Binder edits at the surface of dCMP deaminase

The target is dCMP deaminase, an enzyme that converts dCMP to dUMP.

Target sequence: MAVEWGKLSYCKRRQVGALIVKDRTIISDGYNGTPSGFKNCCEDDDGLTKWYVLHAEANAISKVATSTQSARGATLYVTLSPCRECSKLIHQCGIIRVVYKEKYNDLSGVKFLKKAGVTVDYIPNLNW

Starting sequence of the 83-residue minibinder: DDDIDDSNVPGLSPEAKRLTLPIKTLLQFIRAMLETPEPDAEVVADLLDLLDETIAQMPPDRQKDMYMRIRRSYLRFRRRLAQ

The two are predicted to dock like this:
Amino acid sequence: MAVEWGKLSYCKRRQVGALIVKDRTIISDGYNGTPSGFKNCCEDDDGLTKWYVLHAEANAISKVATSTQSARGATLYVTLSPCRECSKLIHQCGIIRVVYKEKYNDLSGVKFLKKAGVTVDYIPNLNW
Amino acid sequence: DDDIDDSNVPGLSPEAKRLTLPIKTLLQFIRAMLETPEPDAEVVADLLDLLDETIAQMPPDRQKDMYMRIRRSYLRFRRRLAQ
């Protein structure tokens, strides 16, 4: 099966998805990528990720901010462990639970969220 | 194993194109949860309900097409939950 899950994300590096769920409803989603109104190319001429590329969780959170919904009390599902910078936003917007399925980089963001009282669940893949 | 590729489907509305990635993400989490030794049935059920509600936002013809495209995984997930 050669279906490309990342076709809606134009970043060449690891492609990440996020869902914010509240009251049994998806209130927001996001993917790592450039902001609205910018060219859909995440890398500069040197192959480095552009500074203004948003992480999936930041995209999802900012979409809530432009809606009539609130992330207070919500659960965030994100494919990779959140970094330190996104973890601050996750806590500050009132998300109370984070579920992730893959570890990436250091886990200092996960440690911060746990200290802040956010429930953080890791779903490891096991052999079938 | 995921058969979804709606990014270039002719005639697909902008709303239906936007729904493909949440559906893809939901399927990834459902599969990951069911691959653990002791899946949390409540979480799986919630994610399947979210999947159904997300598909329900599509036009009826696209709903049928989407379920047909994911049918193998979807039926397997529902059967696993029922056990």

The site on the target consists largely of strand residues, including L19, V21, I26, D29, Y31 and Y77, along with loop residues such as R24, K101 and I123 to L126. All structures and effects on binding described here are computed predictions rather than measurements. Each step makes one edit to the current lead, the best binder so far, which at first is the starting design.

What does L34F do at a position in the binder's first helix where leucine has no lasting contact with the target? Predicted binding is about the same, so L34 stays. Phenylalanine finds no steady partner either, although the binder shifts, bringing its P22 against target Y31 and its A32 against target I123.

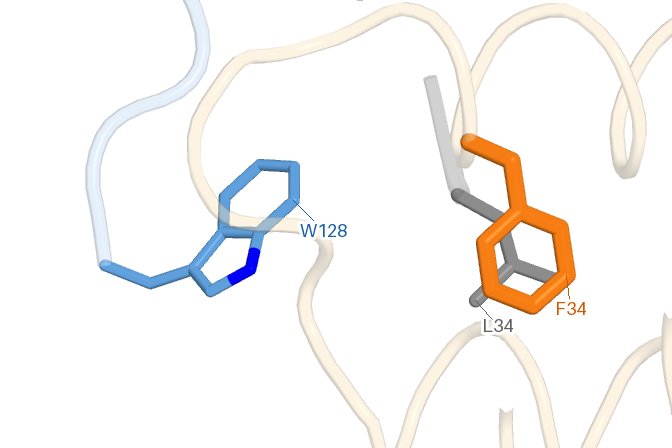
L34F is shown with target W128, with the old side chain in gray, the new one in orange and the target in blue. Dashes in these pictures mark polar contacts in a single prediction; the text follows the consensus of the predictions, so the two can differ.

Binder P22, also in the first helix, rests against target D29, so what follows from P22G? The edit is predicted to impair binding severely and is dropped. No reliable bound arrangement emerges. Glycine probably costs both the side chain's packing surface and some backbone rigidity.

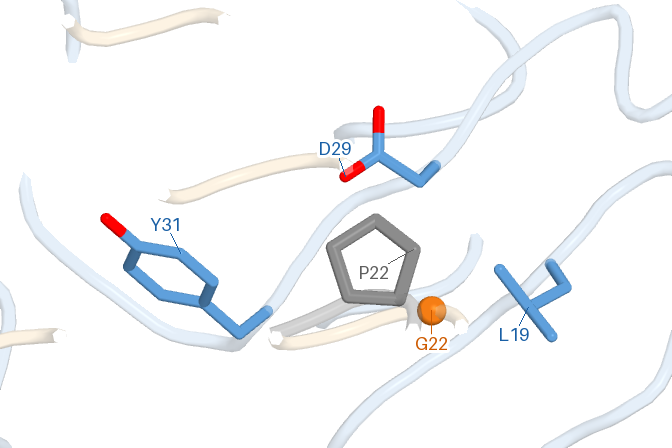
P22G is shown with target L19, D29 and Y31.

How does F29H fare, given that this first-helix phenylalanine nestles among target Y77, V78, T79, V99, Y100, K101 and I123? Predicted binding falls sharply, and F29 stays. The variant cannot be placed on the target with confidence. Histidine is aromatic but smaller and more polar, which likely suits this largely nonpolar patch poorly.

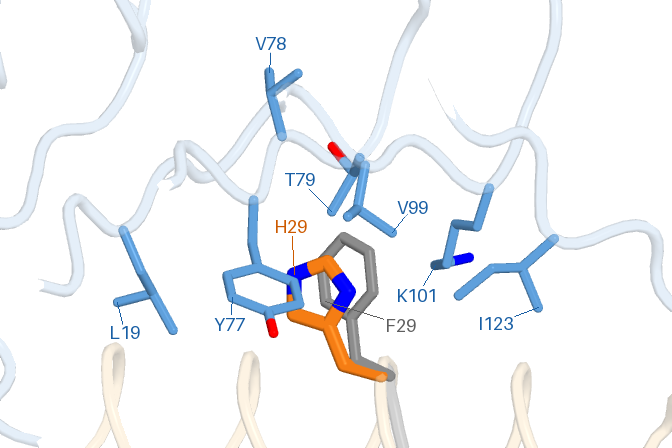
F29H is laid onto the earlier design's pose, with target residues including Y77, V99 and I123.

What about F29I, which offers isoleucine to the same target patch around Y77 and V99? It too is predicted to impair binding greatly and is set aside. Its placement is uncertain. Since isoleucine is nonpolar, the two variants together suggest that the patch needs phenylalanine's size and flat shape as well as its hydrophobicity.

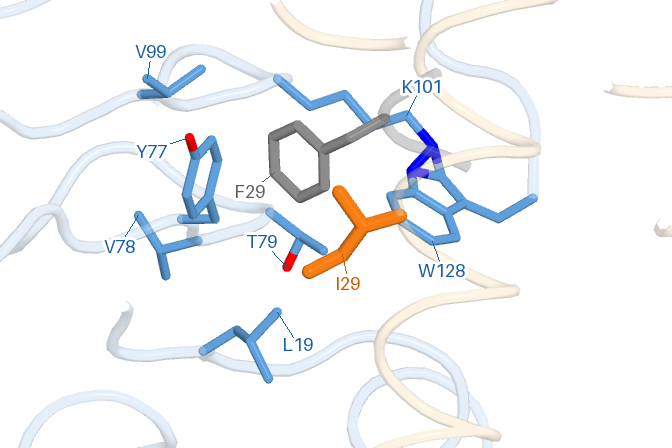
F29I is shown among target residues including L19, Y77, V99 and K101.

In the binder's second helix, L47 leans on target Y77, so what comes of L47Y? Modelled binding is much weaker, and leucine is retained. There is no dependable complex to inspect, but a rigid ring tipped with a hydroxyl may be too bulky for the space beside target Y77.

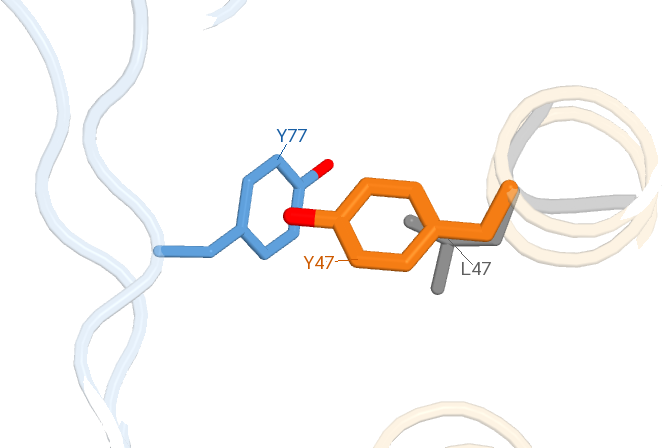
L47Y is laid onto the earlier design's pose beside target Y77.

What happens with Q28M, where the first-helix glutamine lies against target K101? This is predicted to impair binding, so Q28 remains. Methionine touches both target T79 and K101, but the pose moves: binder L50 gains target R24, while binder F29 loses target Y100. Disturbing the seat of F29 may cost more than the added packing returns.

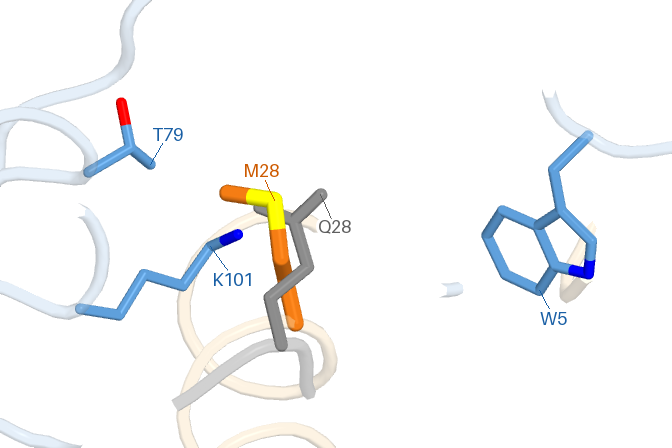
Q28M is shown with target W5, T79 and K101.

Binder T36, in a loop, only grazes target I123, P124 and L126, so how does T36Q compare? It is predicted to improve binding and becomes the current lead. Glutamine lies against target I123 and hydrogen bonds to the backbone of target P124, and a shift in pose brings binder T25 against target G17. The longer side chain probably spans a gap that threonine cannot.

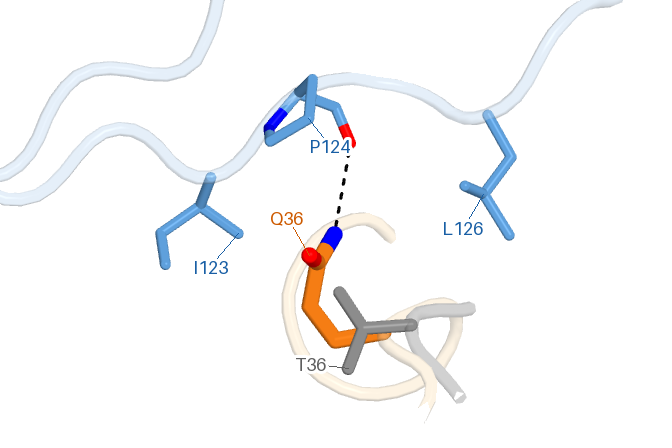
T36Q is shown with target I123, P124 and L126.

What is the effect of D46M, which replaces a second-helix aspartate that forms a salt bridge with target R24? Predicted binding improves, and the edit joins T36Q in the current lead. Methionine settles against target V21 and R24, while binder P22 picks up contact with target Y31 and binder F29 with target I123. Covering valine and the hydrocarbon stem of arginine may be worth more here than a charge pair that competes with water.

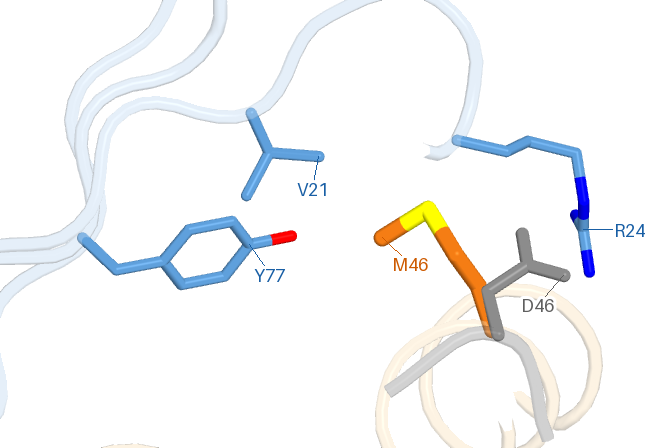
D46M is shown with target V21, R24 and Y77.

Does L50I matter, where the second-helix leucine meets target V21, T25 and I26? It is predicted to leave binding essentially unchanged, and L50 stays. Isoleucine keeps target T25 and I26 and trades V21 for R24, while binder M33 gains target Y77. This surface seems to accept either branched shape.

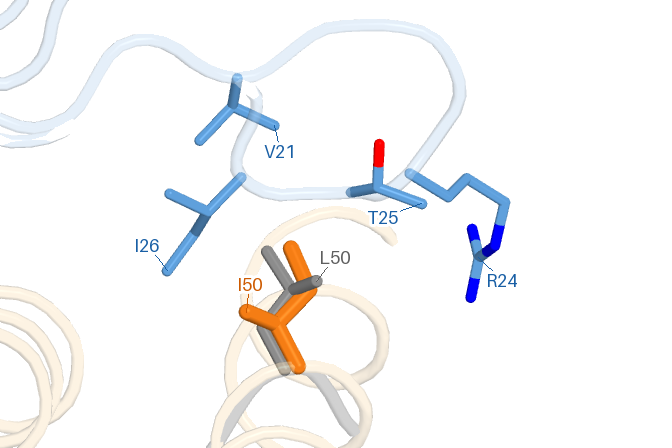
L50I is shown with target V21, R24, T25 and I26.

Farther along that helix, binder E53 just brushes target R24, so what does E53Y bring? The edit is predicted to impair binding and is not kept. Tyrosine makes no stable contact, and the pose shifts. Losing a negative charge near the arginine could contribute, but the contacts do not settle the cause.

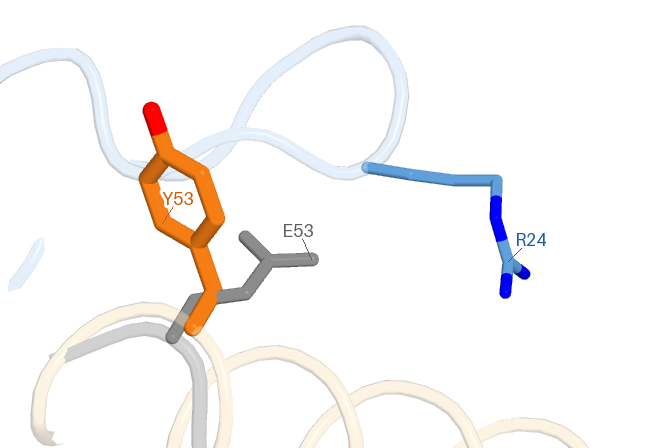
E53Y is shown with target R24.

How does the current lead respond to L47A, at the leucine that touches target Y77? Computed binding drops steeply, so L47 again stays. The binder has no trustworthy placement. Taken with L47Y, this suggests a narrow size preference, with alanine filling too little space and tyrosine too much.

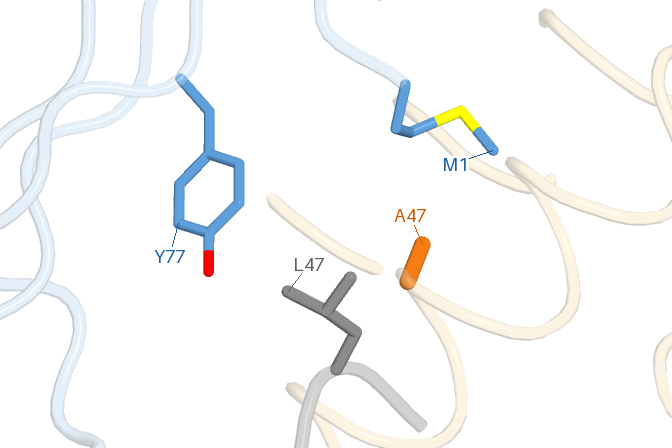
L47A is shown with target M1 and Y77.

Binder P22 now sits against target Y31, so what does P22I do? It is predicted to improve binding, making T36Q+D46M+P22I the current lead. Isoleucine contacts target L19 and D29, its backbone hydrogen bonds to target Y31, and binder R18 gains packing against target D29. It likely supplies more nonpolar surface than proline or glycine, and it generally suits a helix better than either.

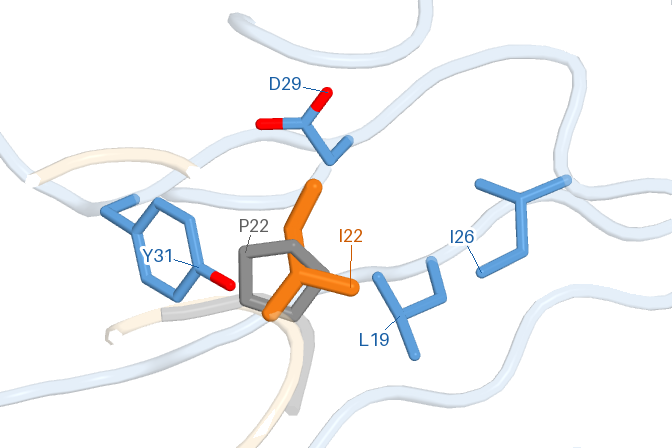
P22I is shown with target L19, I26, D29 and Y31.

What about P14T, early in the first helix, where proline touches target G6? Predicted binding holds about level, and P14 is retained. Threonine only skims target K7, and binder E35 loses its packing against target L126. The proline's contact appears to contribute little.

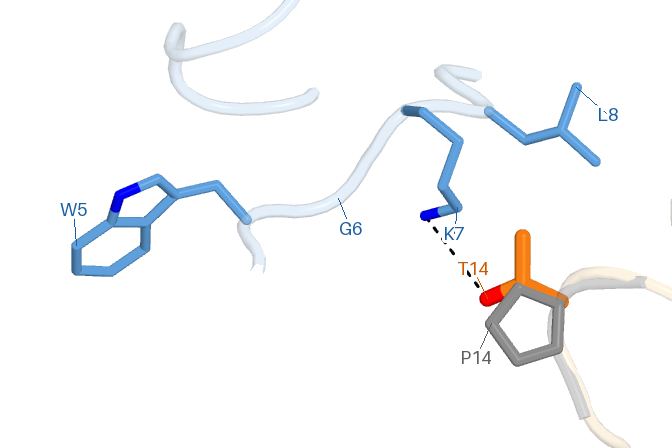
P14T is shown with target W5, G6, K7 and L8.

Binder S7 lies in a loop and hardly reaches target Y10, so what changes with S7R? Modelled binding is much the same, and the edit is left out. Arginine rests on target Q15 and hydrogen bonds to it, while binder P37 replaces binder E35 in packing against target L126. Ordering a long, flexible side chain may offset the new bond.

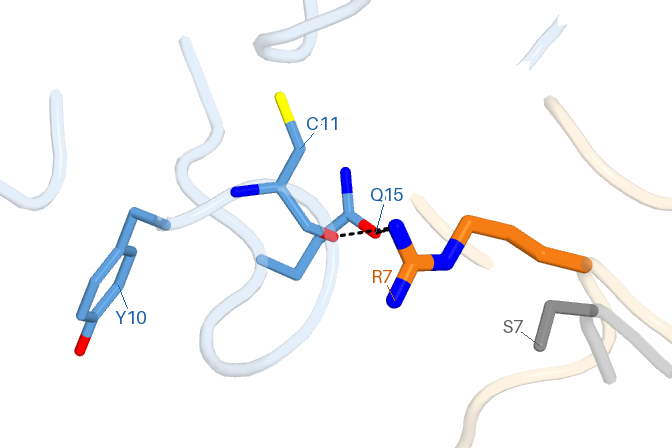
S7R is shown with target Y10, C11 and Q15.

How does E35Q fare at the end of the first helix, where glutamate lies against target L126 and hydrogen bonds to its backbone? No real change in binding is predicted, so E35 stays. Glutamine keeps the hydrogen bond without the packing, which suggests that the negative charge is dispensable.

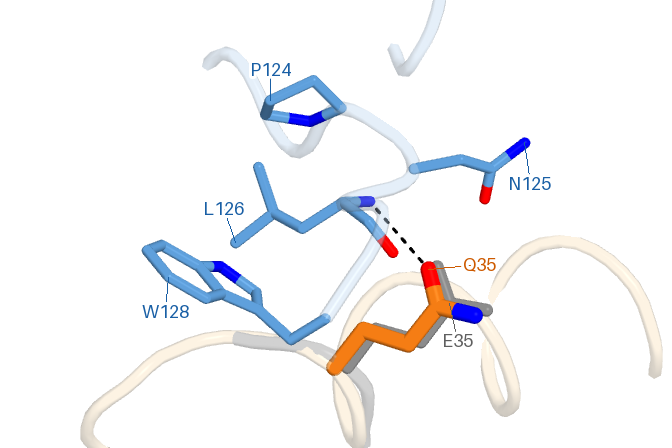
E35Q is shown with target P124, N125, L126 and W128.

And what of E35F, which puts a ring in place of that same partner of target L126? Predicted binding is again about equal, and the current lead stands. Phenylalanine meets target W128 and hydrogen bonds to it through the binder's backbone, while binder Q36 and P37 take up packing against target L126. One set of contacts seems to substitute for another.

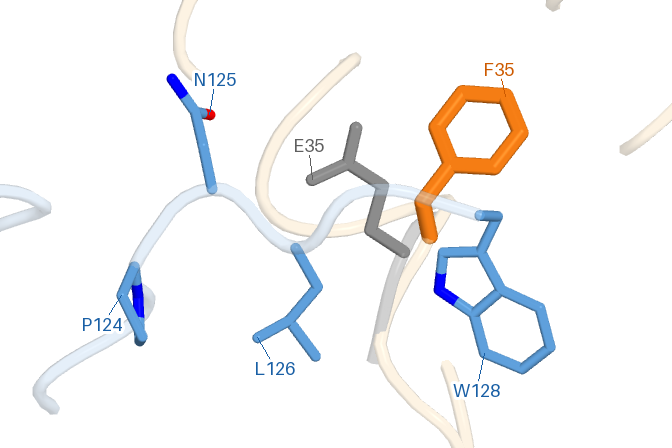
E35F is shown with target P124, N125, L126 and W128.

In the first helix, binder R18 presses against target D29 and forms a salt bridge with it, so what follows from R18V? It is predicted to impair binding severely, and R18 is kept. No convincing bound pose remains. Valine has neither arginine's reach nor its charge, so the lost pairing is the likely cause.

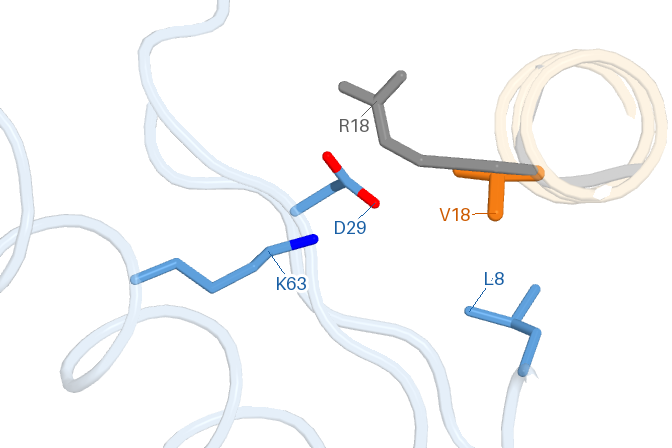
R18V is laid onto the earlier design's pose, with target L8, D29 and K63.

The best design in the series is T36Q+D46M+P22I, which is predicted to bind far better than the start and has a confidently modelled interface.

Its sequence: DDDIDDSNVPGLSPEAKRLTLIIKTLLQFIRAMLEQPEPDAEVVAMLLDLLDETIAQMPPDRQKDMYMRIRRSYLRFRRRLAQ

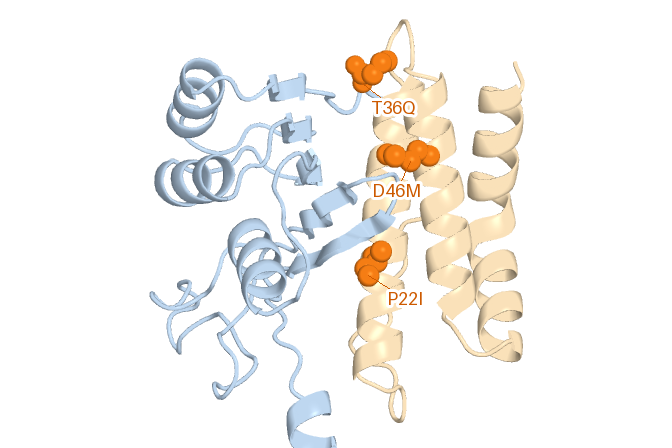
The whole final complex is shown with the target in pale blue, the binder in pale orange and the side chains that differ from the start as orange spheres.

What, then, does this target want from a binder? The predictions favor a closely fitted nonpolar face: phenylalanine at binder position 29 for the patch around target Y77 and V99, leucine at 47 against target Y77, isoleucine at 22 beside target L19, and methionine at 46 over target V21 and R24. They also favor polar side chains with enough reach, namely arginine at binder position 18 for target D29 and glutamine at 36 for the backbone of target P124.

Binder positions 7, 14, 34, 35 and 50 tolerate the replacements tried without a predicted gain, so a new contact alone is no sure sign of progress. The predictions argue most strongly against glycine at binder position 22, histidine or isoleucine at 29, alanine or tyrosine at 47 and valine at 18, and less strongly against methionine at 28 and tyrosine at 53.